The target is the large ribosomal subunit protein bL25 of an unclassified Cyanobacteriota, possibly just one domain of it.

Target sequence: MAAPTAQEISNKLEMFERDTTITPRKIRSIGLIPATIYGKHFEPMSIQVNAHDFQLMLQRGIRNFELNGCGKTIEAKVHQLQKVSTKEQVLHAEFLVTGK

Starting nanobody binder, numbered sequentially: EVQLVESGGGLVQPGGSLRLSCTTSTSLSSFYRFGWYRQAPGKQRELVASIFSDGITFYADSMKGRFTISRDNARNTVFLEMNNLTTEDTAVYYCNATRRTSSGKYLEYWGQGTQVTVSS

Computed backbone of the complex, before any changes:
């Protein structure tokens, strides 16, 4: 078998404006995860992201994301995750802006 | 070039134990995360366990309490201790390592896999 070569993993994640008309539990029930983006010189944003995509990316160890959506592209790292402690299910994510 | 070599697989009876090893050609500190995955015939590859450079670990729900991931930096080796094995644990087990380049890109590496067969 040939020696393994590096494979690039995409760190792009689509984001949507947080739907404030429904509860976080309802957001999760339709396959999304509520999240917050904050940072130095950055007005905080409430967003939601695809739960399946995000969790698979986390499973691959991606912690720095290119968030696309809401008319913006934001580079951010996961600062904090709220998870069900006995499961891999993410309840909420906090993203800290790392670029512009 | 980065190489990951798995070992420790084999045939074991139900209820038995195995310890898998993944040895890297470079320092473990070159990677922020290692993972063990497995793939049974006719099934999709699934995560078994992960260990991050800060020591945080994650386990798939079906493995909790039976499997333990650990690392030995001095030997450039990551381990998967598997206890109370059942026939449902029969699969090829793969070591996976991930690094982030100075330019911010994510790269991953896979080993060739080691067969684990649980059979009476």
């Amino acid at each position: 078998m040939a020696a393994p070569t590096a494979q690039e993993i995409s760190n792009k994640l689509e984001m949507f404006e947080r739907d404030t008309t429904i509860t976080p539990r309802k957001i999760r029930s339709i396959g999304l995860i509520p999240a917050t983006i904050y940072g130095k010189h950055f007005e905080p944003m409430s967003i939601q992201v695809n739960a399946h995509d995000f969790q698979l990316m986390l499973q691959r160890g991606i912690r720095n994301f290119e968030l696309n959506g809401c008319g913006k592209t934001i580079e951010a790292k996961v600062h904090q995750l709220q998870k069900v402690s006995t499961k891999e299910q993410v309840l909420h994510a906090e993203f800290l802006v790392t670029g512009k | 070039e980065v190489q990951l070599v798995e070992s420790g697989g084999g045939l074991v009876q139900p209820g038995g134990s195995l310890r898998l090893s993944c040895t890297t050609s470079t320092s473990l500190s070159s990677f922020y995360r290692f993972g063990w995955y497995r793939q049974a015939p006719g099934k999709q590859r699934e995560l078994v366990a992960s260990i991050f450079s800060d020591g945080i670990t994650f386990y798939a729900d079906s493995m909790k309490g039976r499997f333990t991931i650990s690392r030995d930096n001095a030997r450039n080796t990551v381990f998967l201790e598997m206890n109370n094995l059942t026939t449902e644990d029969t699969a090829v087990y793969y070591c996976n390592a991930t690094r982030r380049t100075s330019s911010g890109k994510y790269l991953e590496y896979w080993g060739q896999g080691t067969q684990v067969t649980v059979s009476s």

All structures and binding outcomes here come from computation, not from experiment.

What happens when the binder receives R33Y in CDR1 and F58Y in CDR2? R33 packs against target R60 and hydrogen-bonds to the Q59 backbone, while F58 rests on target K83 and E88.

The mutant is predicted to bind more tightly and becomes the current lead. Y33 keeps both contacts and adds target G61, while Y58 retains only E88. Removing a positive charge beside target R60 may help, though the two mutations are not tested separately.

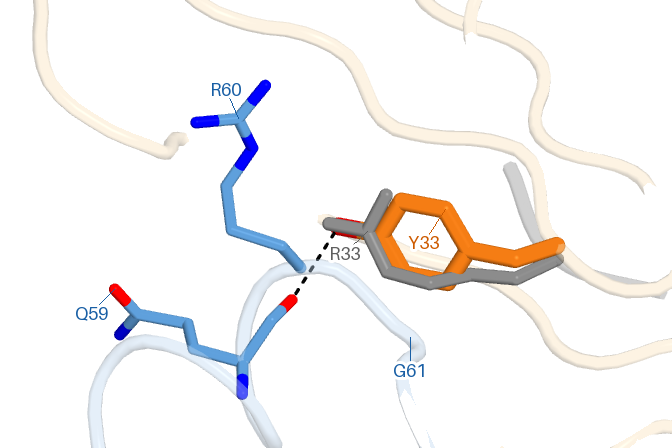
R33Y beside target Q59, R60 and G61, with the old side chain gray, the new one orange and target residues blue. In every panel, a dashed line is a polar contact in that particular model; only those that persist from model to model count as bonds in the text.

How does the current lead respond to F52N in CDR2 and Y106W in CDR3? F52 touches target R63. Y106 pairs backbones with target I9, packs against I62 and N64, and hydrogen-bonds to R63 and N64.

Predicted binding is weaker, so neither mutation stays. The binder shifts, and N52 hydrogen-bonds to the target Q59 backbone. W106 keeps the I9 pairing but trades I62, R63 and N64 for G61. Tryptophan may be too bulky to sit where tyrosine does.

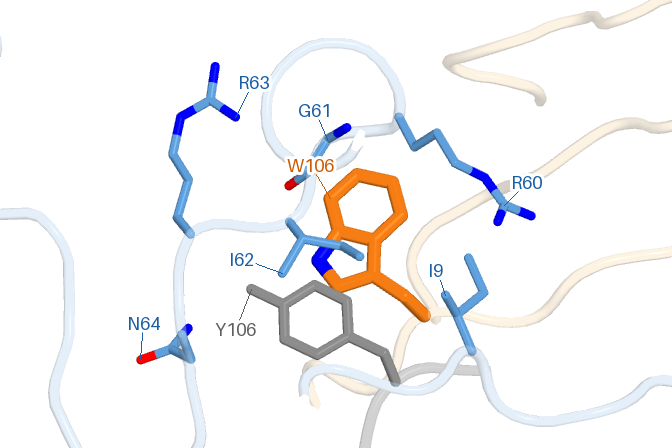
Y106W with target I9 and R60 through N64.

What does Y32V do in CDR1, where the tyrosine only grazes target G61 and R63?

It is predicted to stabilize the complex greatly, and this mutant becomes the current lead. V32 packs against target G61, and binder F52 gains contact with Q59. Glycine has no side chain, so a compact hydrophobic residue probably settles against this loop more easily than a long ring.

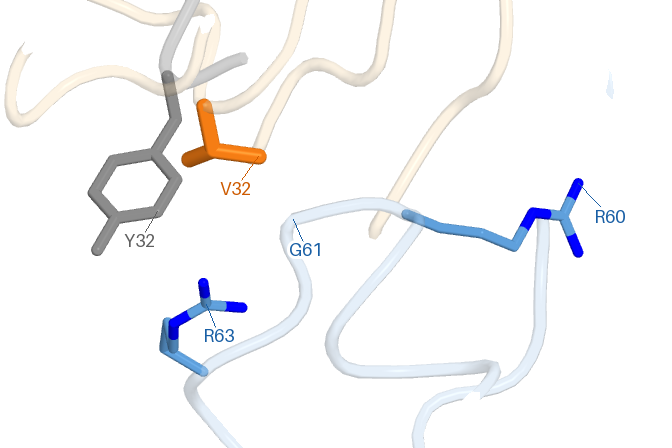
Y32V near target R60, G61 and R63.

What follows from T98F and Y106E, both in CDR3? T98 hydrogen-bonds to the target R60 backbone, while Y106 contacts target I9, N11 and I62 through N64.

This is a far poorer predicted binder and is dropped. The model cannot place it reliably, so its contacts are unknown. Phenylalanine could crowd target R60, or glutamate could put a charge against I9 and I62.

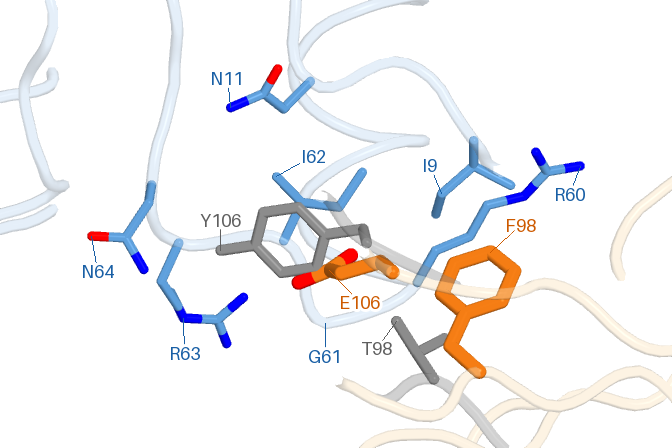
Y106E and T98F with target I9, N11 and R60 through N64.

What is the effect of E108D and Y109F in CDR3? E108 pairs backbones with target Q7, packs against I9 and forms a salt bridge with R60. Y109 lies against target A6.

The pair is predicted to be deleterious and is set aside. Both new residues keep those contacts, although binder L107 loses target A6. The shorter aspartate might strain the salt bridge, but the contacts offer no clear explanation.

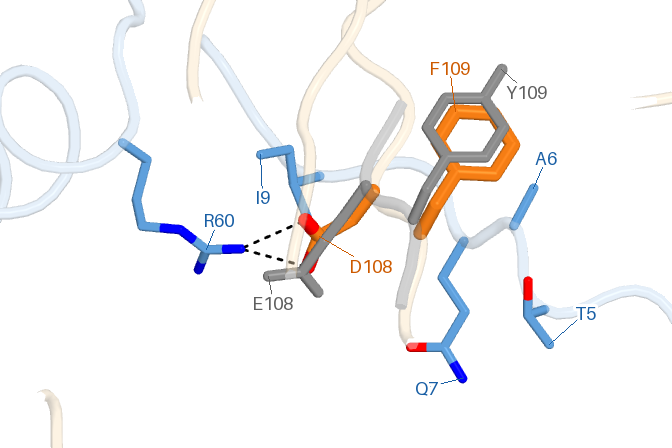
E108D and Y109F near target T5, A6, Q7, I9 and R60.

How about V32S with E108Q? Binder V32 packs against target G61, and E108 contacts Q7 and I9 while bridging to R60.

The mutant is predicted to bind much more weakly, leaving the current lead in place. S32 only brushes target G61. Q108 keeps Q7 and I9 but, being uncharged, loses the salt bridge. Both the lost packing and the lost charge plausibly contribute.

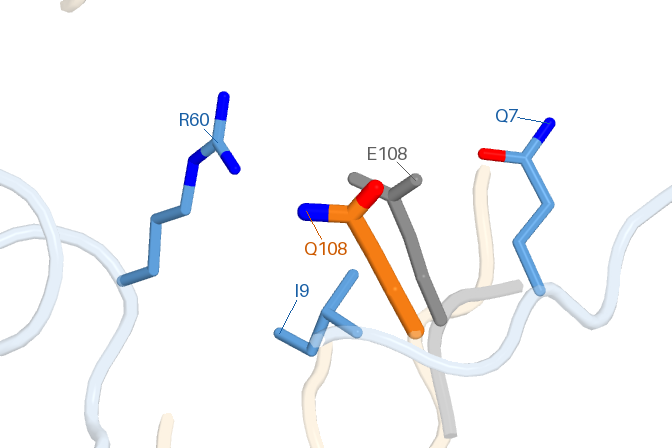
E108Q with target Q7, I9 and R60.

What do T98I and L107D do in CDR3? T98 hydrogen-bonds to the target R60 backbone, and L107 packs against target A6 and E8.

They are predicted to destabilize the complex and are not kept. I98 packs against target I9 and R60 but has no hydroxyl for the hydrogen bond. D107 hardly meets Q7 and E8, and its negative charge may be repelled by the latter.

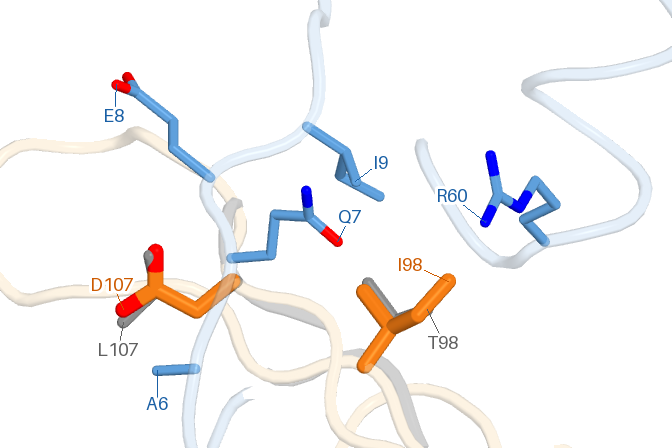
T98I and L107D with target A6 through I9 and R60.

How does the binder fare with K105R and L107F in CDR3? Both original residues pack against target E8, and L107 also touches A6.

Predicted binding is stronger, and the current lead takes on both mutations. R105 forms a salt bridge with target E8, while F107 packs against E8 and gives up A6. Arginine's broad charged group suits a carboxylate and may account for the gain, though the ring could contribute too.

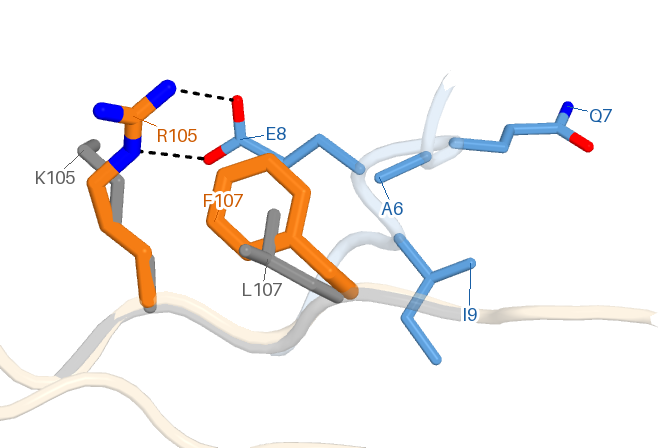
L107F and K105R beside target A6 through I9.

What comes of F52S and Y58Q in CDR2? F52 packs against target Q59 and G61, whereas Y58 now has no lasting contact with the target.

The result is a poorer predicted binder, which is discarded. S52 loses steady contact, and Q58 only skims target Q59 and E88. Serine is probably too small to replace the ring's packing.

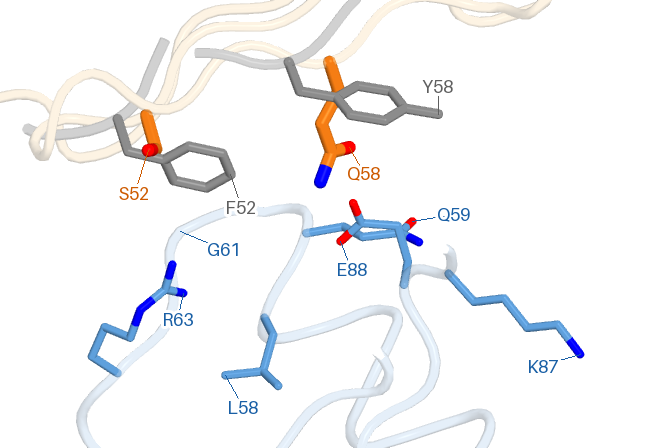
F52S and Y58Q with target L58, Q59, G61, R63, K87 and E88.

What if Y33N in CDR1 joins R100E in CDR3? Y33 rests on target R60, and R100 on target N64.

The mutant is predicted to bind more weakly, so the current lead stands. N33 packs against target R60 and G61, and E100 hydrogen-bonds to N64, but binder V32 loses G61. The new contacts may not repay the loss of that packing and of the tyrosine ring.

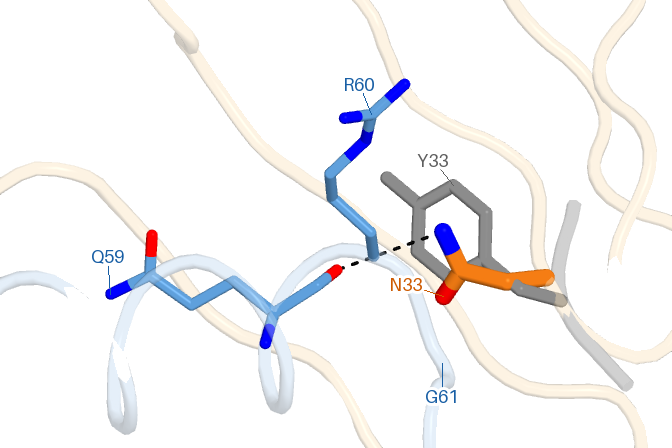
Y33N near target Q59, R60 and G61.

And if Y33N is paired with F52L? Binder Y33 touches target R60, while F52 lies against Q59 and G61.

This combination is predicted to be deleterious and is left behind. N33 keeps target R60 and hydrogen-bonds to the Q59 backbone, while L52 makes only glancing contacts around that loop. Binder T98 also loses its bond to the R60 backbone, which may be part of the cost.

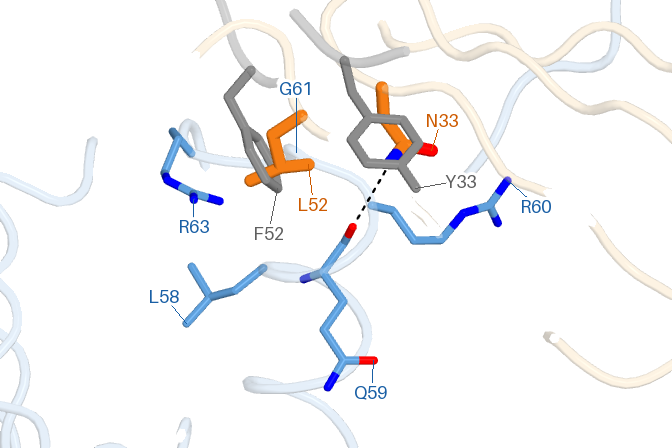
F52L and Y33N with target L58 through G61 and R63.

What does F52L do alongside G104S in CDR3? F52 packs against target Q59 and G61, and G104 lightly touches N11.

The pair is predicted to be neutral and is not adopted. L52 again sits loosely, while S104 packs against target N64 and hydrogen-bonds to N11 through its backbone. Binder N96 and T98 form new bonds to target R60, as T98 loses its bond to the R60 backbone and binder R100 leaves N64. Gains and losses may cancel.

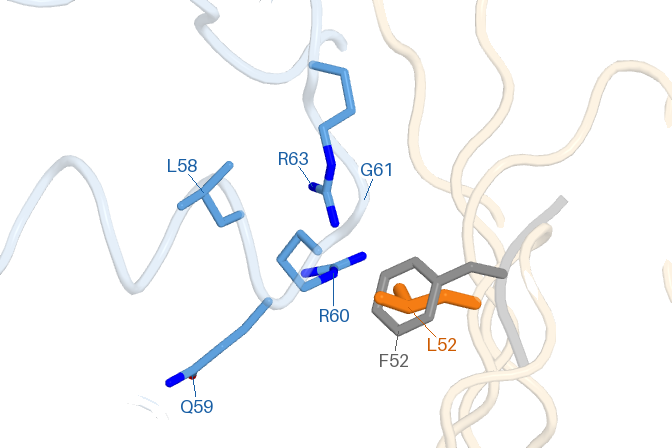
F52L near target L58 through G61 and R63.

What does Y33N do alone, replacing the ring that rests on target R60?

It is predicted to destabilize the complex, so tyrosine stays. N33 touches target R60 and G61, but binder V32 loses G61. A broad ring probably covers the arginine better than a short amide can. This mutation could explain the weaker predictions for both double mutants containing it.

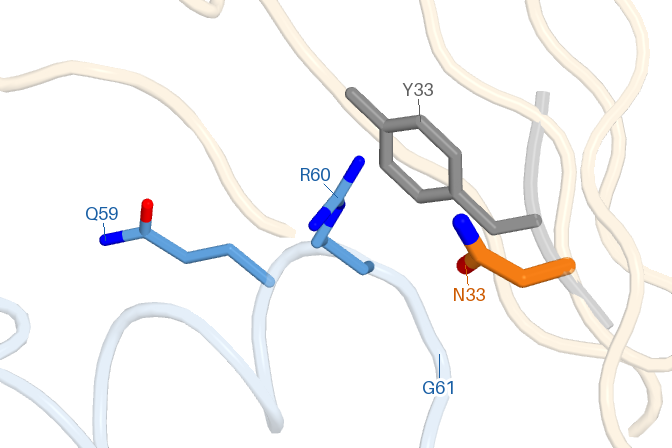
Y33N beside target Q59, R60 and G61.

What results from Y59F in CDR2 and Y106I in CDR3? Binder Y59 makes no stable target contact. Y106 packs against target I9, N11 and I62 and hydrogen-bonds to the I9, R63 and N64 backbones.

Predicted binding is far weaker, and the mutant is rejected. No dependable bound arrangement emerges. Given its many contacts, position 106 is the likelier cause, since branched isoleucine may not fill the space of a flat ring.

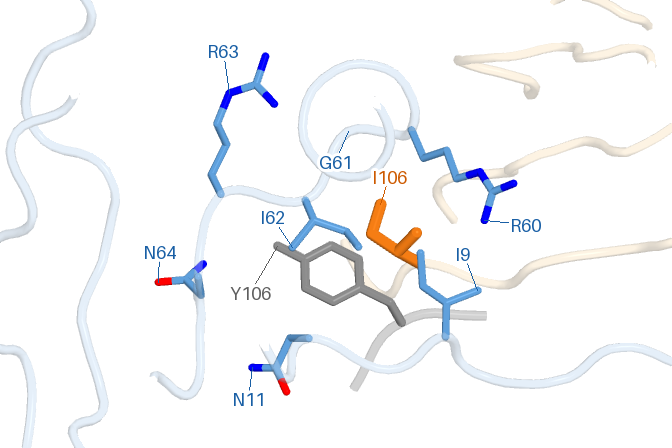
Y106I with target I9, N11 and R60 through N64.

How does L28I in CDR1 fare, given that the leucine has no steady target contact?

Predicted binding is essentially unchanged, and the current lead keeps leucine. I28 makes no steady contact either, so this conservative swap probably leaves the interface undisturbed.

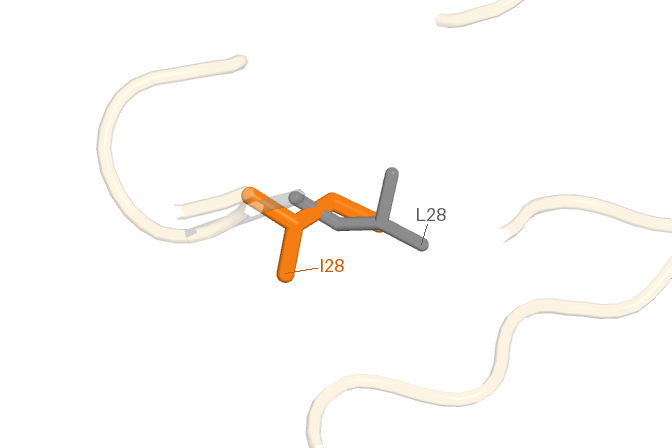
L28I, with no target residue close enough to draw.

What happens with R100A and R105H in CDR3? R100 packs against target N64, and R105 forms a salt bridge with target E8.

The mutant is a poorer predicted binder and goes no further. A100 loses contact with the target. H105 packs against E8 and hydrogen-bonds to it, but histidine is mostly uncharged and the salt bridge disappears. Either loss could matter.

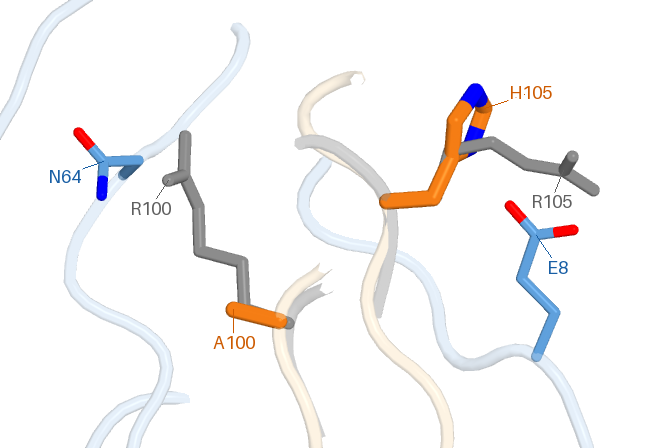
R105H and R100A with target E8 and N64.

What do F52Y and Y106F achieve together? Binder F52 packs against target Q59 and G61. Y106 contacts target I9, N11 and I62 and hydrogen-bonds to the R63 and N64 backbones.

They are predicted to be neutral, so the current lead is retained. Y52 keeps its packing and adds a bond to the target Q59 backbone. F106 keeps I9, N11 and I62 but loses the bonds to R63 and N64. The ring at 106 may matter more than its hydroxyl, although Y52 could be masking a cost.

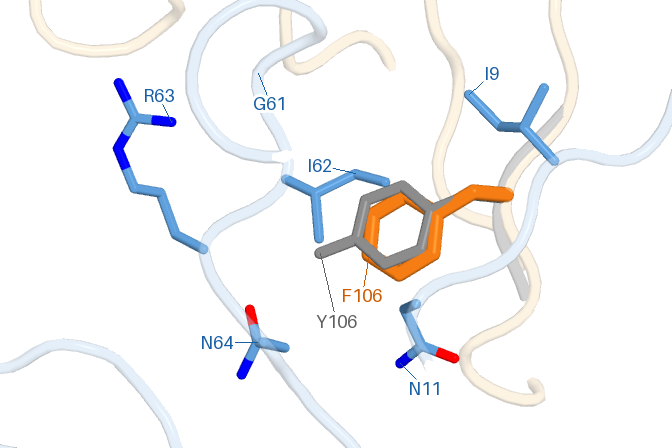
Y106F with target I9, N11 and G61 through N64.

The best design carries Y32V, R33Y, F58Y, K105R and L107F. It has a confidently modelled interface and is predicted to bind far more tightly than the starting nanobody.

Final sequence: EVQLVESGGGLVQPGGSLRLSCTTSTSLSSFVYFGWYRQAPGKQRELVASIFSDGITYYADSMKGRFTISRDNARNTVFLEMNNLTTEDTAVYYCNATRRTSSGRYFEYWGQGTQVTVSS

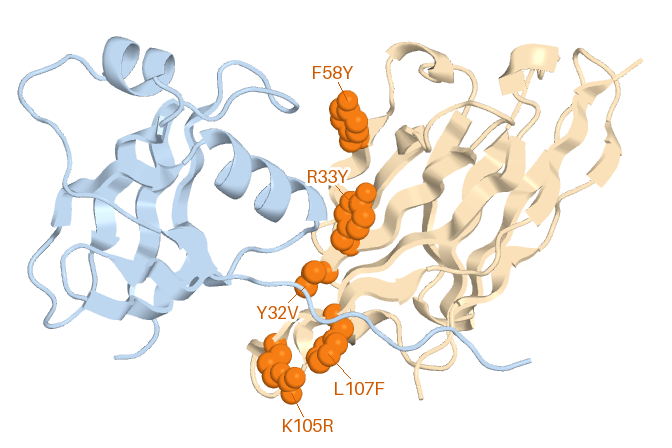
The final complex, with the target pale blue, the binder pale orange and side chains that differ from the start as orange spheres.

On this target, the predictions favor a binder that engages both A6 through N11 and Q59 through N64. In CDR3, positions 106 and 108 pair backbones with target I9 and Q7. The preferred side chains are a tyrosine-sized ring at 106, glutamate at 108 for target R60, threonine at 98 for the R60 backbone, and arginine at 105 with a hydrophobic residue at 107 for E8. Binder R100 and Y109 add packing against target N64 and A6. In CDR1 and CDR2, the predictions favor compact valine at 32 against target G61, tyrosine at 33 against R60, and a ring at 52 over Q59 and G61.

They disfavor tyrosine at 32 and asparagine at 33. On the less certain evidence of double mutants, they also argue against serine at 32 or 52, larger hydrophobic residues at 98, tryptophan or non-aromatic residues at 106, an acid at 107, and removing the charge at 105 or 108.